# A minibinder against a helical face of an mCpol domain

A tryptophan, with its broad indole ring and hydrogen-bonding NH, distinguishes a largely helical site on the mCpol domain-containing protein from Actinomadura. A 90-residue minibinder was varied against this site.

Target sequence: MMYAHFDGDDIGPKLELMLLDDDDDSARSYSHSISQALAWVREYMTNKGATVVVAGGDDLVARWPSNFVTIDDIEYMRSGFFETCGRTLSVGVGSRASEAASNLRRAKLQGKNQIVSAVVSFNQG

Starting binder: SVLDRAYEVIKEEVKKYPDLEAEKDTNFPIPGVLVIKLRSKKTGKENYALLGLKQTREEYSDLIKNDDDLVAFMAERFKEYAERFLRRNQ

This is the structural model for those sequences.
């Protein structure tokens, strides 16, 4: 069983700036695009046979049996998220939810916009 | 459109890869994005190439002067996807 924790990078700060600038139209469009990007990632994961464990406003936790979702699938979802909303997506992957969360934290601390996984067979493709 | 033009170029590029099938995929549409489903004729394994205008503009920002440049860079990115896909799945 594999787990991934997906988290949008710098989602809140960008929205906050739009609101500080009184740009309601941009804030609405941006907020909608984040929701669309996460919905698209959820739909892709479900189609691959994954189970969505948690769906937040800017993050997602999913699980799947080994080999249902590959590192190429994760890169595909990161690209689609960026194309949909203009923000990058960091991902932590592990054999448990706690390991995926820890790897996501590492991805965030290492500069964001990356996948971190300790599972050798997943990283090799 | 730029996406339609890019797809026409990609169809010609696919001919250079005898073990590769590639076709436009519309199951998970994203505005400004061309999605190509890749399939290995040897293994039957499949994956996706996601070719987006936003990412292309960001990666090649100072080199893009017109739509022809966008089409060319999207086709180059497809080649990277195709070569990586065949390397990993054959």
């Amino acid at each position: 069983m594999m787990y991934a924790h997906f988290d949008g990078d710098d989602i809140g700060p960008k929205l906050e700036l739009m609101l500080l600038d009184d740009d309601d139209d941009s804030a609405r469009s941006y907020s909608h695009s984040i929701s669309q990007a996460l919905a698209w990632v959820r739909e892709y994961m479900t189609n691959k046979g994954a189970t969505v464990v948690v769906a937040g406003g800017d993050d997602l936790v999913a699980r799947w049996p080994s080999n249902f979702v590959t590192i190429d699938d994760i890169e595909y979802m990161r690209s689609g998220f960026f194309e949909t909303c203009g923000r990058t997506l960091s991902v932590g992957v592990g054999s448990r939810a706690s390991e995926a969360a820890s790897n996501l934290r590492r991805a965030k601390l290492q500069g964001k916009n990356q996948i971190v996984s300790a599972v050798v067979s997943f990283n090799q493709g | 459109s730029v996406l339609d033009r890019a797809y026409e170029v990609i169809k010609e590029e696919v001919k250079k890869y005898p073990d590769l099938e590639a076709e436009k995929d519309t199951n998970f549409p994203i505005p400004g994005v061309l999605v190509i489903k890749l399939r290995s004729k040897k293994t039957g394994k499949e994956n996706y190439a996601l070719l987006g205008l936003k990412q292309t503009r960001e990666e090649y920002s100072d080199l893009i002067k017109n739509d022809d440049d966008l089409v060319a860079f999207m086709a180059e990115r497809f080649k990277e996807y195709a070569e990586r896909f065949l390397r990993r799945n054959q």

All structures and binding effects described here were computed, and none was measured in an experiment. Each mutant was built from and compared with the incumbent, the best design so far, and its mutations were carried forward only where stated. Residues belong to the binder unless labelled as the target's.

## The central strand, loop and second helix

L50W+Q55H replaced a strand leucine lying against target Y76 and S79, and a helix glutamine that touched target F82 and made a backbone hydrogen bond to target E83. Taken together, the mutations appeared binding-neutral in the prediction. W50 additionally reached target W40, G80 and E83, while H55 lacked the hydrogen bond. Broader contact brought no evident net benefit.

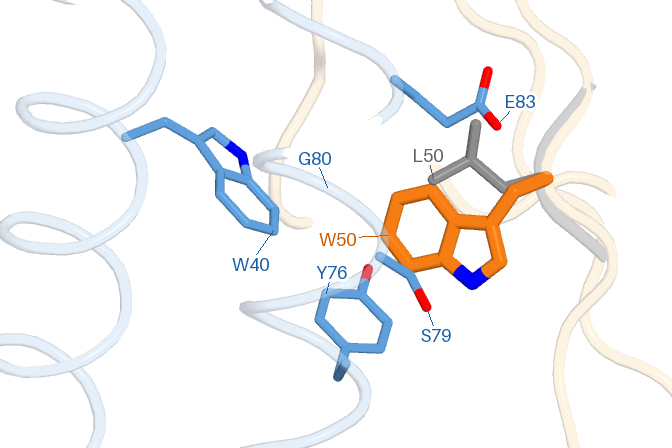
L50W near target W40, Y76 and E83, with the old binder laid onto the new pose (old side chain gray, new orange, target residues blue). Throughout, dashed lines are the polar contacts of just the one model drawn; the discussion ignores those that don't recur across predictions.

F28L+Y48R altered a loop phenylalanine resting on target W40, E43, Y44 and N47, and a strand tyrosine against target Y76. With this pair, recognition of the target was predicted to improve greatly, and the mutant became the incumbent. L28 made a backbone hydrogen bond to target W40, and R48 hydrogen-bonded to target Y44. These bonds may have seated the binder better, although neither mutation could be credited alone.

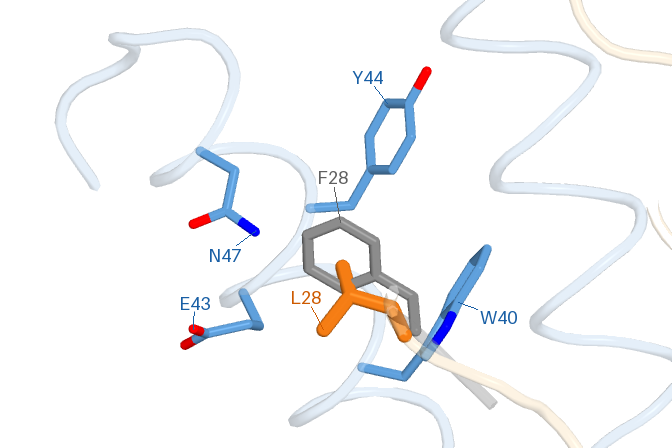
F28L beside target W40, E43, Y44 and N47.

Q55P again replaced the glutamine that met target F82 and E83. This binder was expected to hold the target more tightly, and P55 was kept. The pose shifted: proline lay against both target residues, G52 gained a backbone hydrogen bond to target E83, and P31 reached target Q36. Proline often suits the start of a helix and may have steadied this segment.

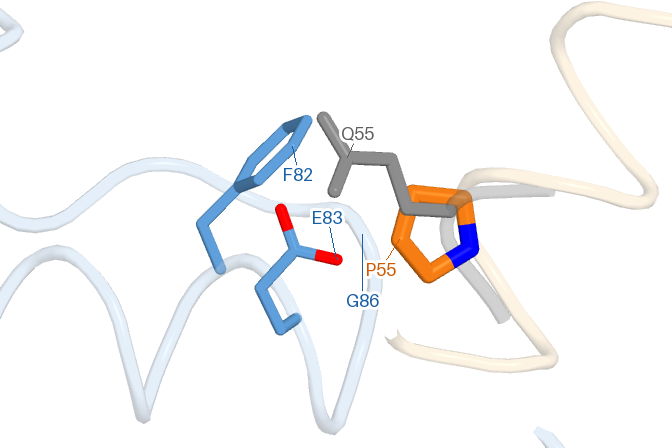
Q55P near target F82, E83 and G86, with the old binder laid onto the new pose.

V35A+L50P changed a valine grazing target Y76 and the leucine now spanning target Y76, S79 and E83. The computed direction of binding was downward. P50 retained those neighbours, but P31 left target Q36 and E58 lost its salt bridge to target R87. Proline lacks an amide hydrogen and may have disturbed the sheet, though V35A could also have contributed.

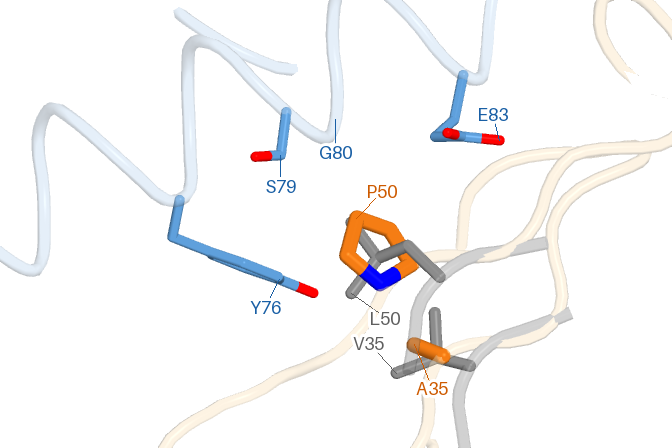
V35A+L50P with target Y76, S79, G80 and E83.

## Polar contacts and their surroundings

L51N+E58D exchanged a strand leucine that skimmed target E83 and shortened a helix glutamate salt-bridged to target K14 and R87. Following these mutations, the modelled complex showed severely impaired binding. No reliable pose emerged, so contacts could not explain the loss. Aspartate's shorter reach and the removal of a hydrophobic side chain were both plausible causes.

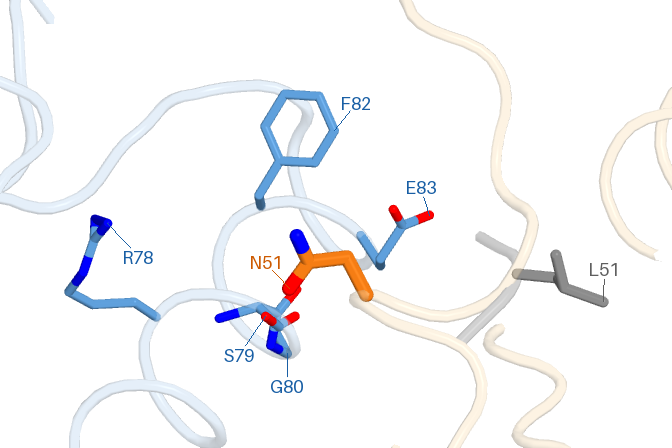
L51N laid onto the incumbent's pose, near target S79, F82 and E83.

I30T+R48I replaced a loop isoleucine on target W40 and the arginine on target Y76. As a pair, they appeared to disfavor predicted binding strongly. T30 hydrogen-bonded to target W40, but L28 lost its backbone bond to that residue, while I48 stayed against target Y76. The exchange of hydrogen bonds may have been a poor one, although R48I was not tested separately.

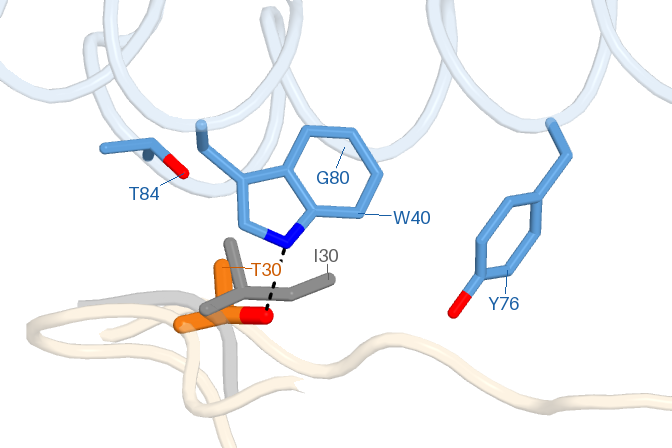
I30T among target W40, Y76, G80 and T84.

L51V+R77H changed the leucine at the edge of target E83 and a third-helix arginine salt-bridged to that same glutamate. With both made, recognition was predicted to deteriorate sharply. The pose moved, V51 remained marginal, and H77 found no lasting contact. Histidine, shorter and mostly uncharged, probably could not replace the ion pair.

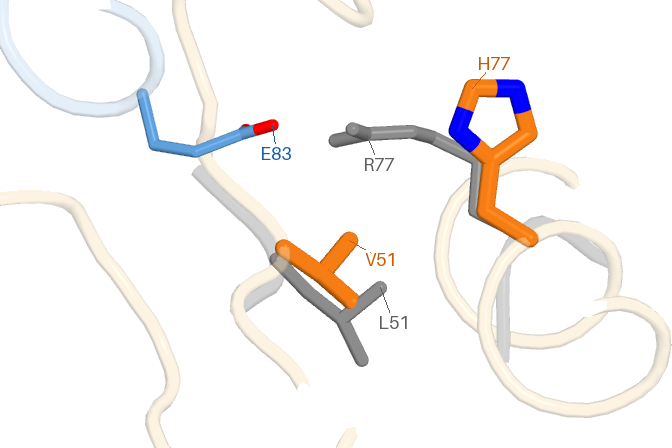
L51V+R77H with target E83.

G52A added a methyl group to the strand glycine whose backbone bonded to target E83. This binder was modelled as holding the target far more loosely and could not be placed with confidence. The position may need glycine's small size or its unusual backbone freedom.

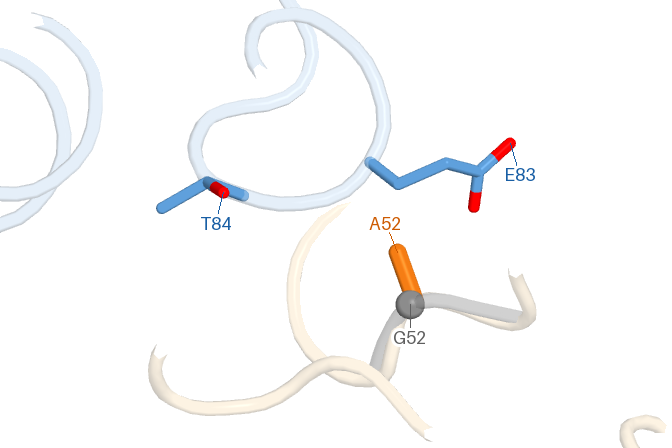
G52A laid onto the incumbent's pose, beside target E83 and T84.

R77G removed the side chain paired with target E83. Predicted binding went steeply downward, and the pose became uncertain. This single mutation showed that R77 mattered in its own right, probably through its salt bridge, although glycine may also have weakened the helix.

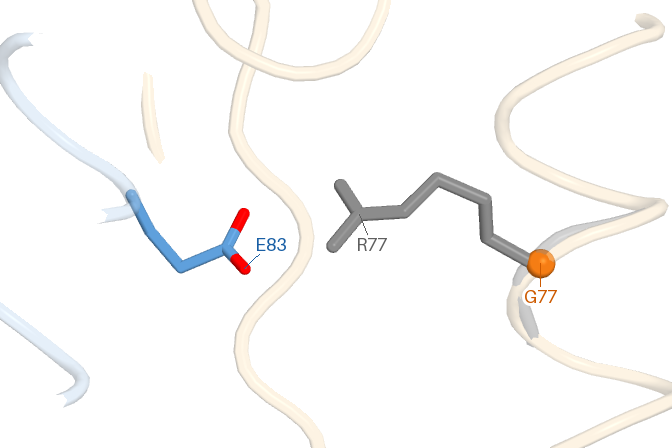
R77G laid onto the incumbent's pose, opposite target E83.

E58S+R77S replaced both the glutamate bridging target K14 and R87 and the arginine bridging target E83. Afterwards, the complex showed greatly impaired computed binding. No dependable arrangement was found, consistent with short, neutral serines failing to complement the target's charges. The share owed to E58S remained unknown.

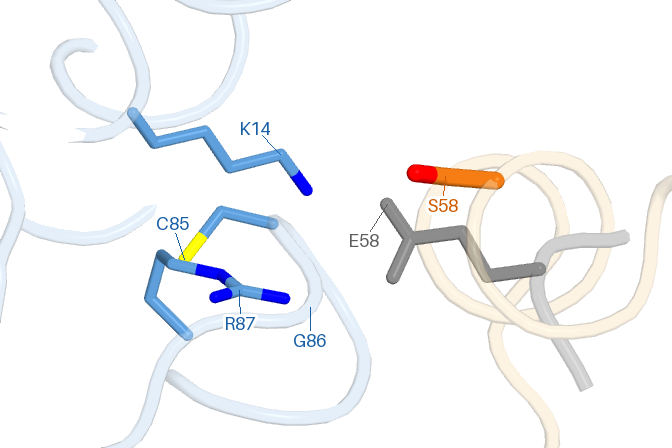
E58S laid onto the incumbent's pose, near target K14 and R87.

## The loop and the start of the second helix

P31R replaced the loop proline resting on target Q36. Taken on its own, it appeared to disfavor binding in the model. R31 only brushed target Q36 and T84. A long, charged side chain probably fitted this spot less well than a compact one.

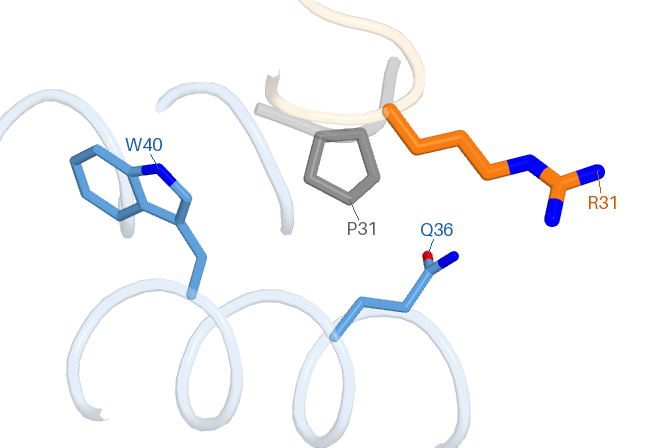
P31R beside target Q36 and W40.

L53K put a charge in place of a helix leucine that scarcely reached target E83. With this change, recognition was expected to deteriorate greatly. K53 made no persistent target contact, K54 left target C85, and E58 lost its bridge to target R87. The leucine may therefore have served to position the helix for its neighbours.

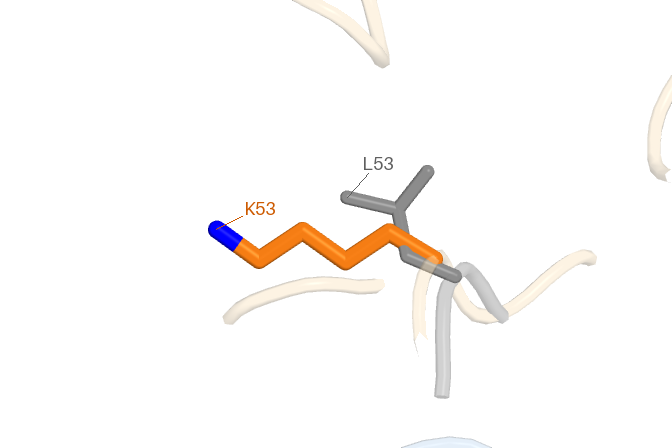
L53K, with no target residue near enough to be drawn.

I30P+K54I changed the isoleucine on target W40 and a helix lysine lying along target S33 and C85. The resulting binder was predicted to bind more tightly and became the incumbent. P30 touched target W40 and G80, and I54 kept target C85. Both L28 and P31 gained packing against target W40, with P31 also reaching target T84. A stiffer loop and a less polar residue at 54 may each have helped.

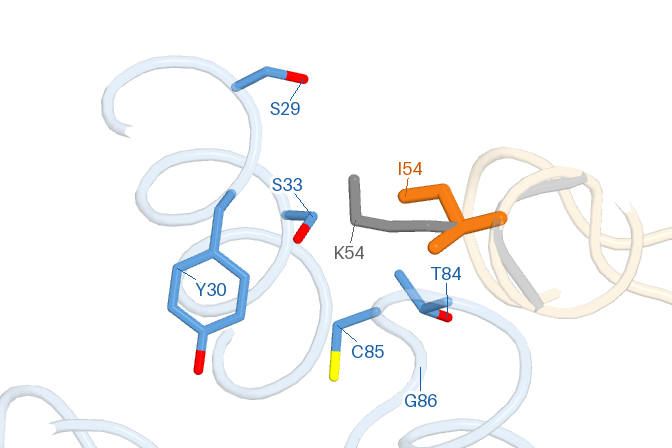
K54I near target S33, T84, C85 and G86.

## The aromatic patch and its rim

R48F replaced the arginine lying against target Y76. Computed binding moved in neither direction. F48 met the same tyrosine, suggesting that an aromatic ring could stand in for arginine and that positive charge was dispensable here.

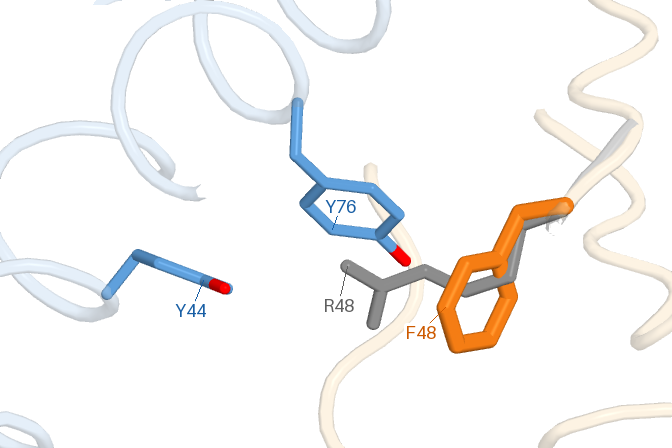
R48F with target Y44 and Y76.

L50F+I54K enlarged the leucine over target Y76, S79 and E83, and restored lysine where isoleucine touched target C85. Following the pair, the modelled complex showed much poorer binding. F50 added target G80 and K54 regained target S33, so the contacts offered no clear explanation. Bulk alone was a doubtful cause, since tryptophan at 50 had been tolerated in an earlier background.

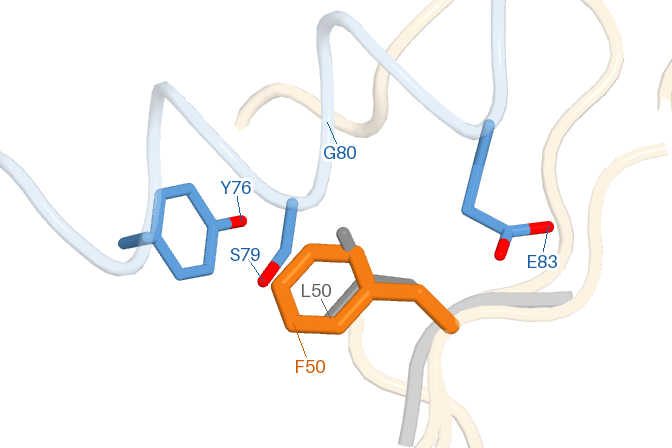
L50F against target Y76, S79, G80 and E83.

P31A+I54V trimmed the proline touching target Q36, W40 and T84, and the isoleucine on target C85. Taken together, they appeared neutral for predicted binding. A31 made only glancing contacts, whereas V54 met target T84 and C85. Either small nonpolar residues sufficed at both positions, or opposing effects cancelled.

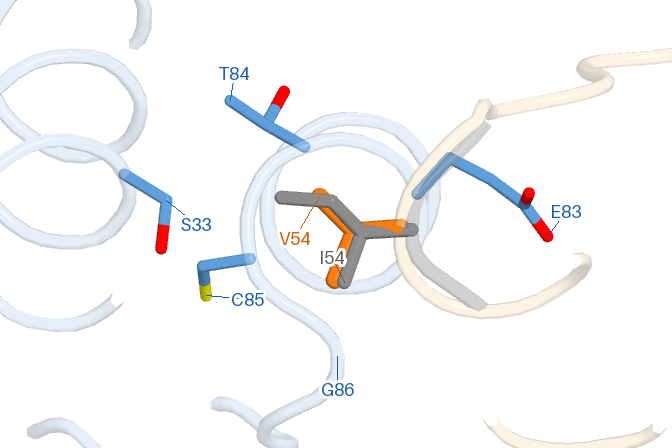
I54V near target S33, T84 and C85.

P31Y+E58Y replaced that same proline and the glutamate paired with target K14 and R87. With both tyrosines present, recognition was predicted to deteriorate. Y31 contacted target Q36, A39 and W40 and hydrogen-bonded to target E43, but Y58 made no salt bridges and L28 lost its packing against target W40. These losses presumably outweighed the gains.

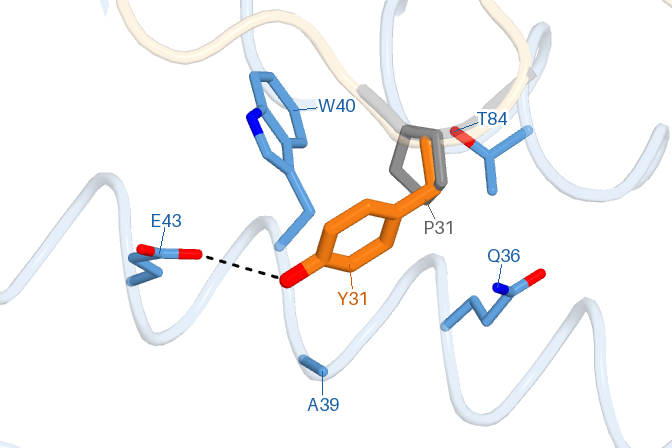
P31Y among target Q36, A39, W40 and E43.

L28F+R48F changed the leucine on target W40, E43 and Y44, and the arginine on target Y76. This binder was expected to bind much like the incumbent. Both phenylalanines preserved the contacts, including the backbone hydrogen bond to target W40 that the starting F28 had lacked. Loop placement thus seemed to matter more than the choice between these side chains.

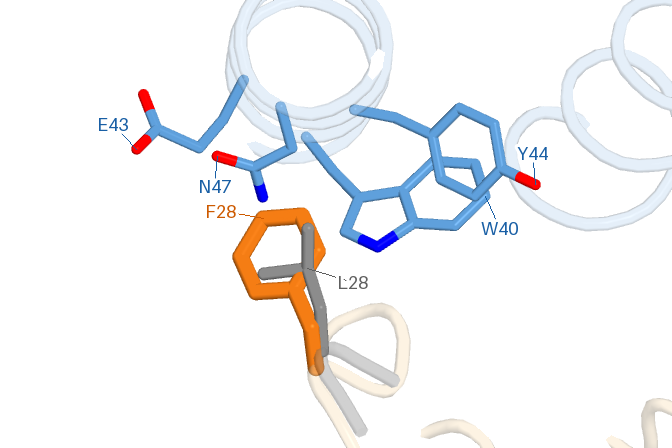
L28F beside target W40, E43, Y44 and N47.

V33D replaced a strand valine nestled against target E83 and T84. Predicted binding turned sharply downward, with no trustworthy pose. A carboxylate here would probably repel target E83 and be costly to shield from water.

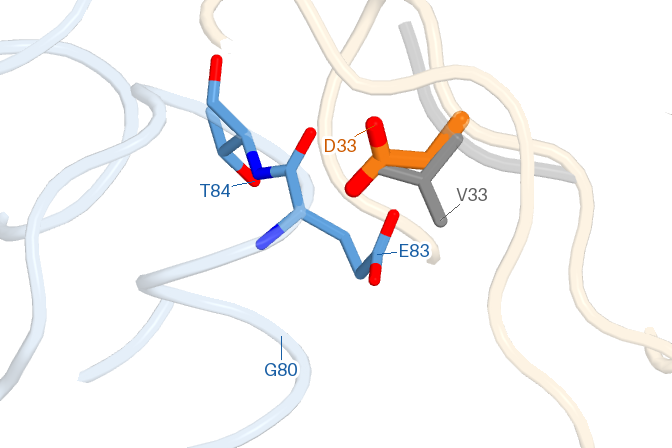
V33D laid onto the incumbent's pose, near target G80, E83 and T84.

## The whole interface

The best design carried F28L+I30P+Y48R+K54I+Q55P. It was predicted to bind far better than the starting binder, with a confidently modelled interface.

Final binder: SVLDRAYEVIKEEVKKYPDLEAEKDTNLPPPGVLVIKLRSKKTGKENRALLGLIPTREEYSDLIKNDDDLVAFMAERFKEYAERFLRRNQ

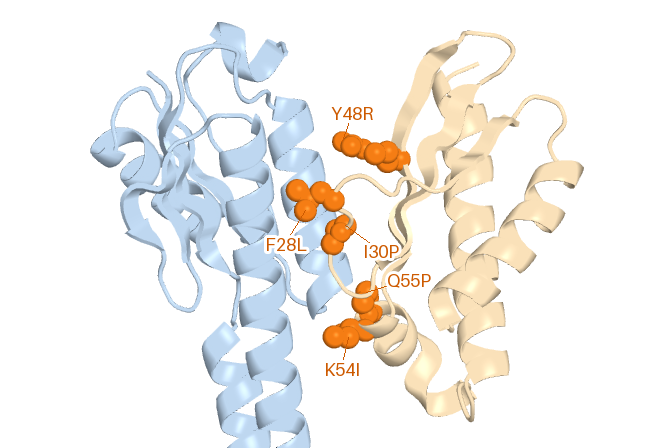
The final complex, with the target pale blue, the binder pale orange and side chains that differ from the start as orange spheres.

Around target W40, the predictions favored a closely fitted loop: leucine or phenylalanine at 28 with its backbone hydrogen bond intact, proline at 30 (introduced together with I54), and a compact residue at 31. Target Y76 accepted arginine or phenylalanine at 48, and no mutant at 50 improved on leucine.

Around target E83, they favored nonpolar V33, glycine at 52, proline at 55 and a salt bridge from R77. Nearby, the preferred designs kept leucines at 51 and 53, isoleucine or valine at 54 against target C85, and E58 facing target K14 and R87.

The predictions argued against aspartate at 33, lysine at 53, bulky residues at 31, even a methyl group at 52, and removal of R77. Less certainly, because these were tested only in pairs, they also disfavored proline in the central strand and replacement of E58.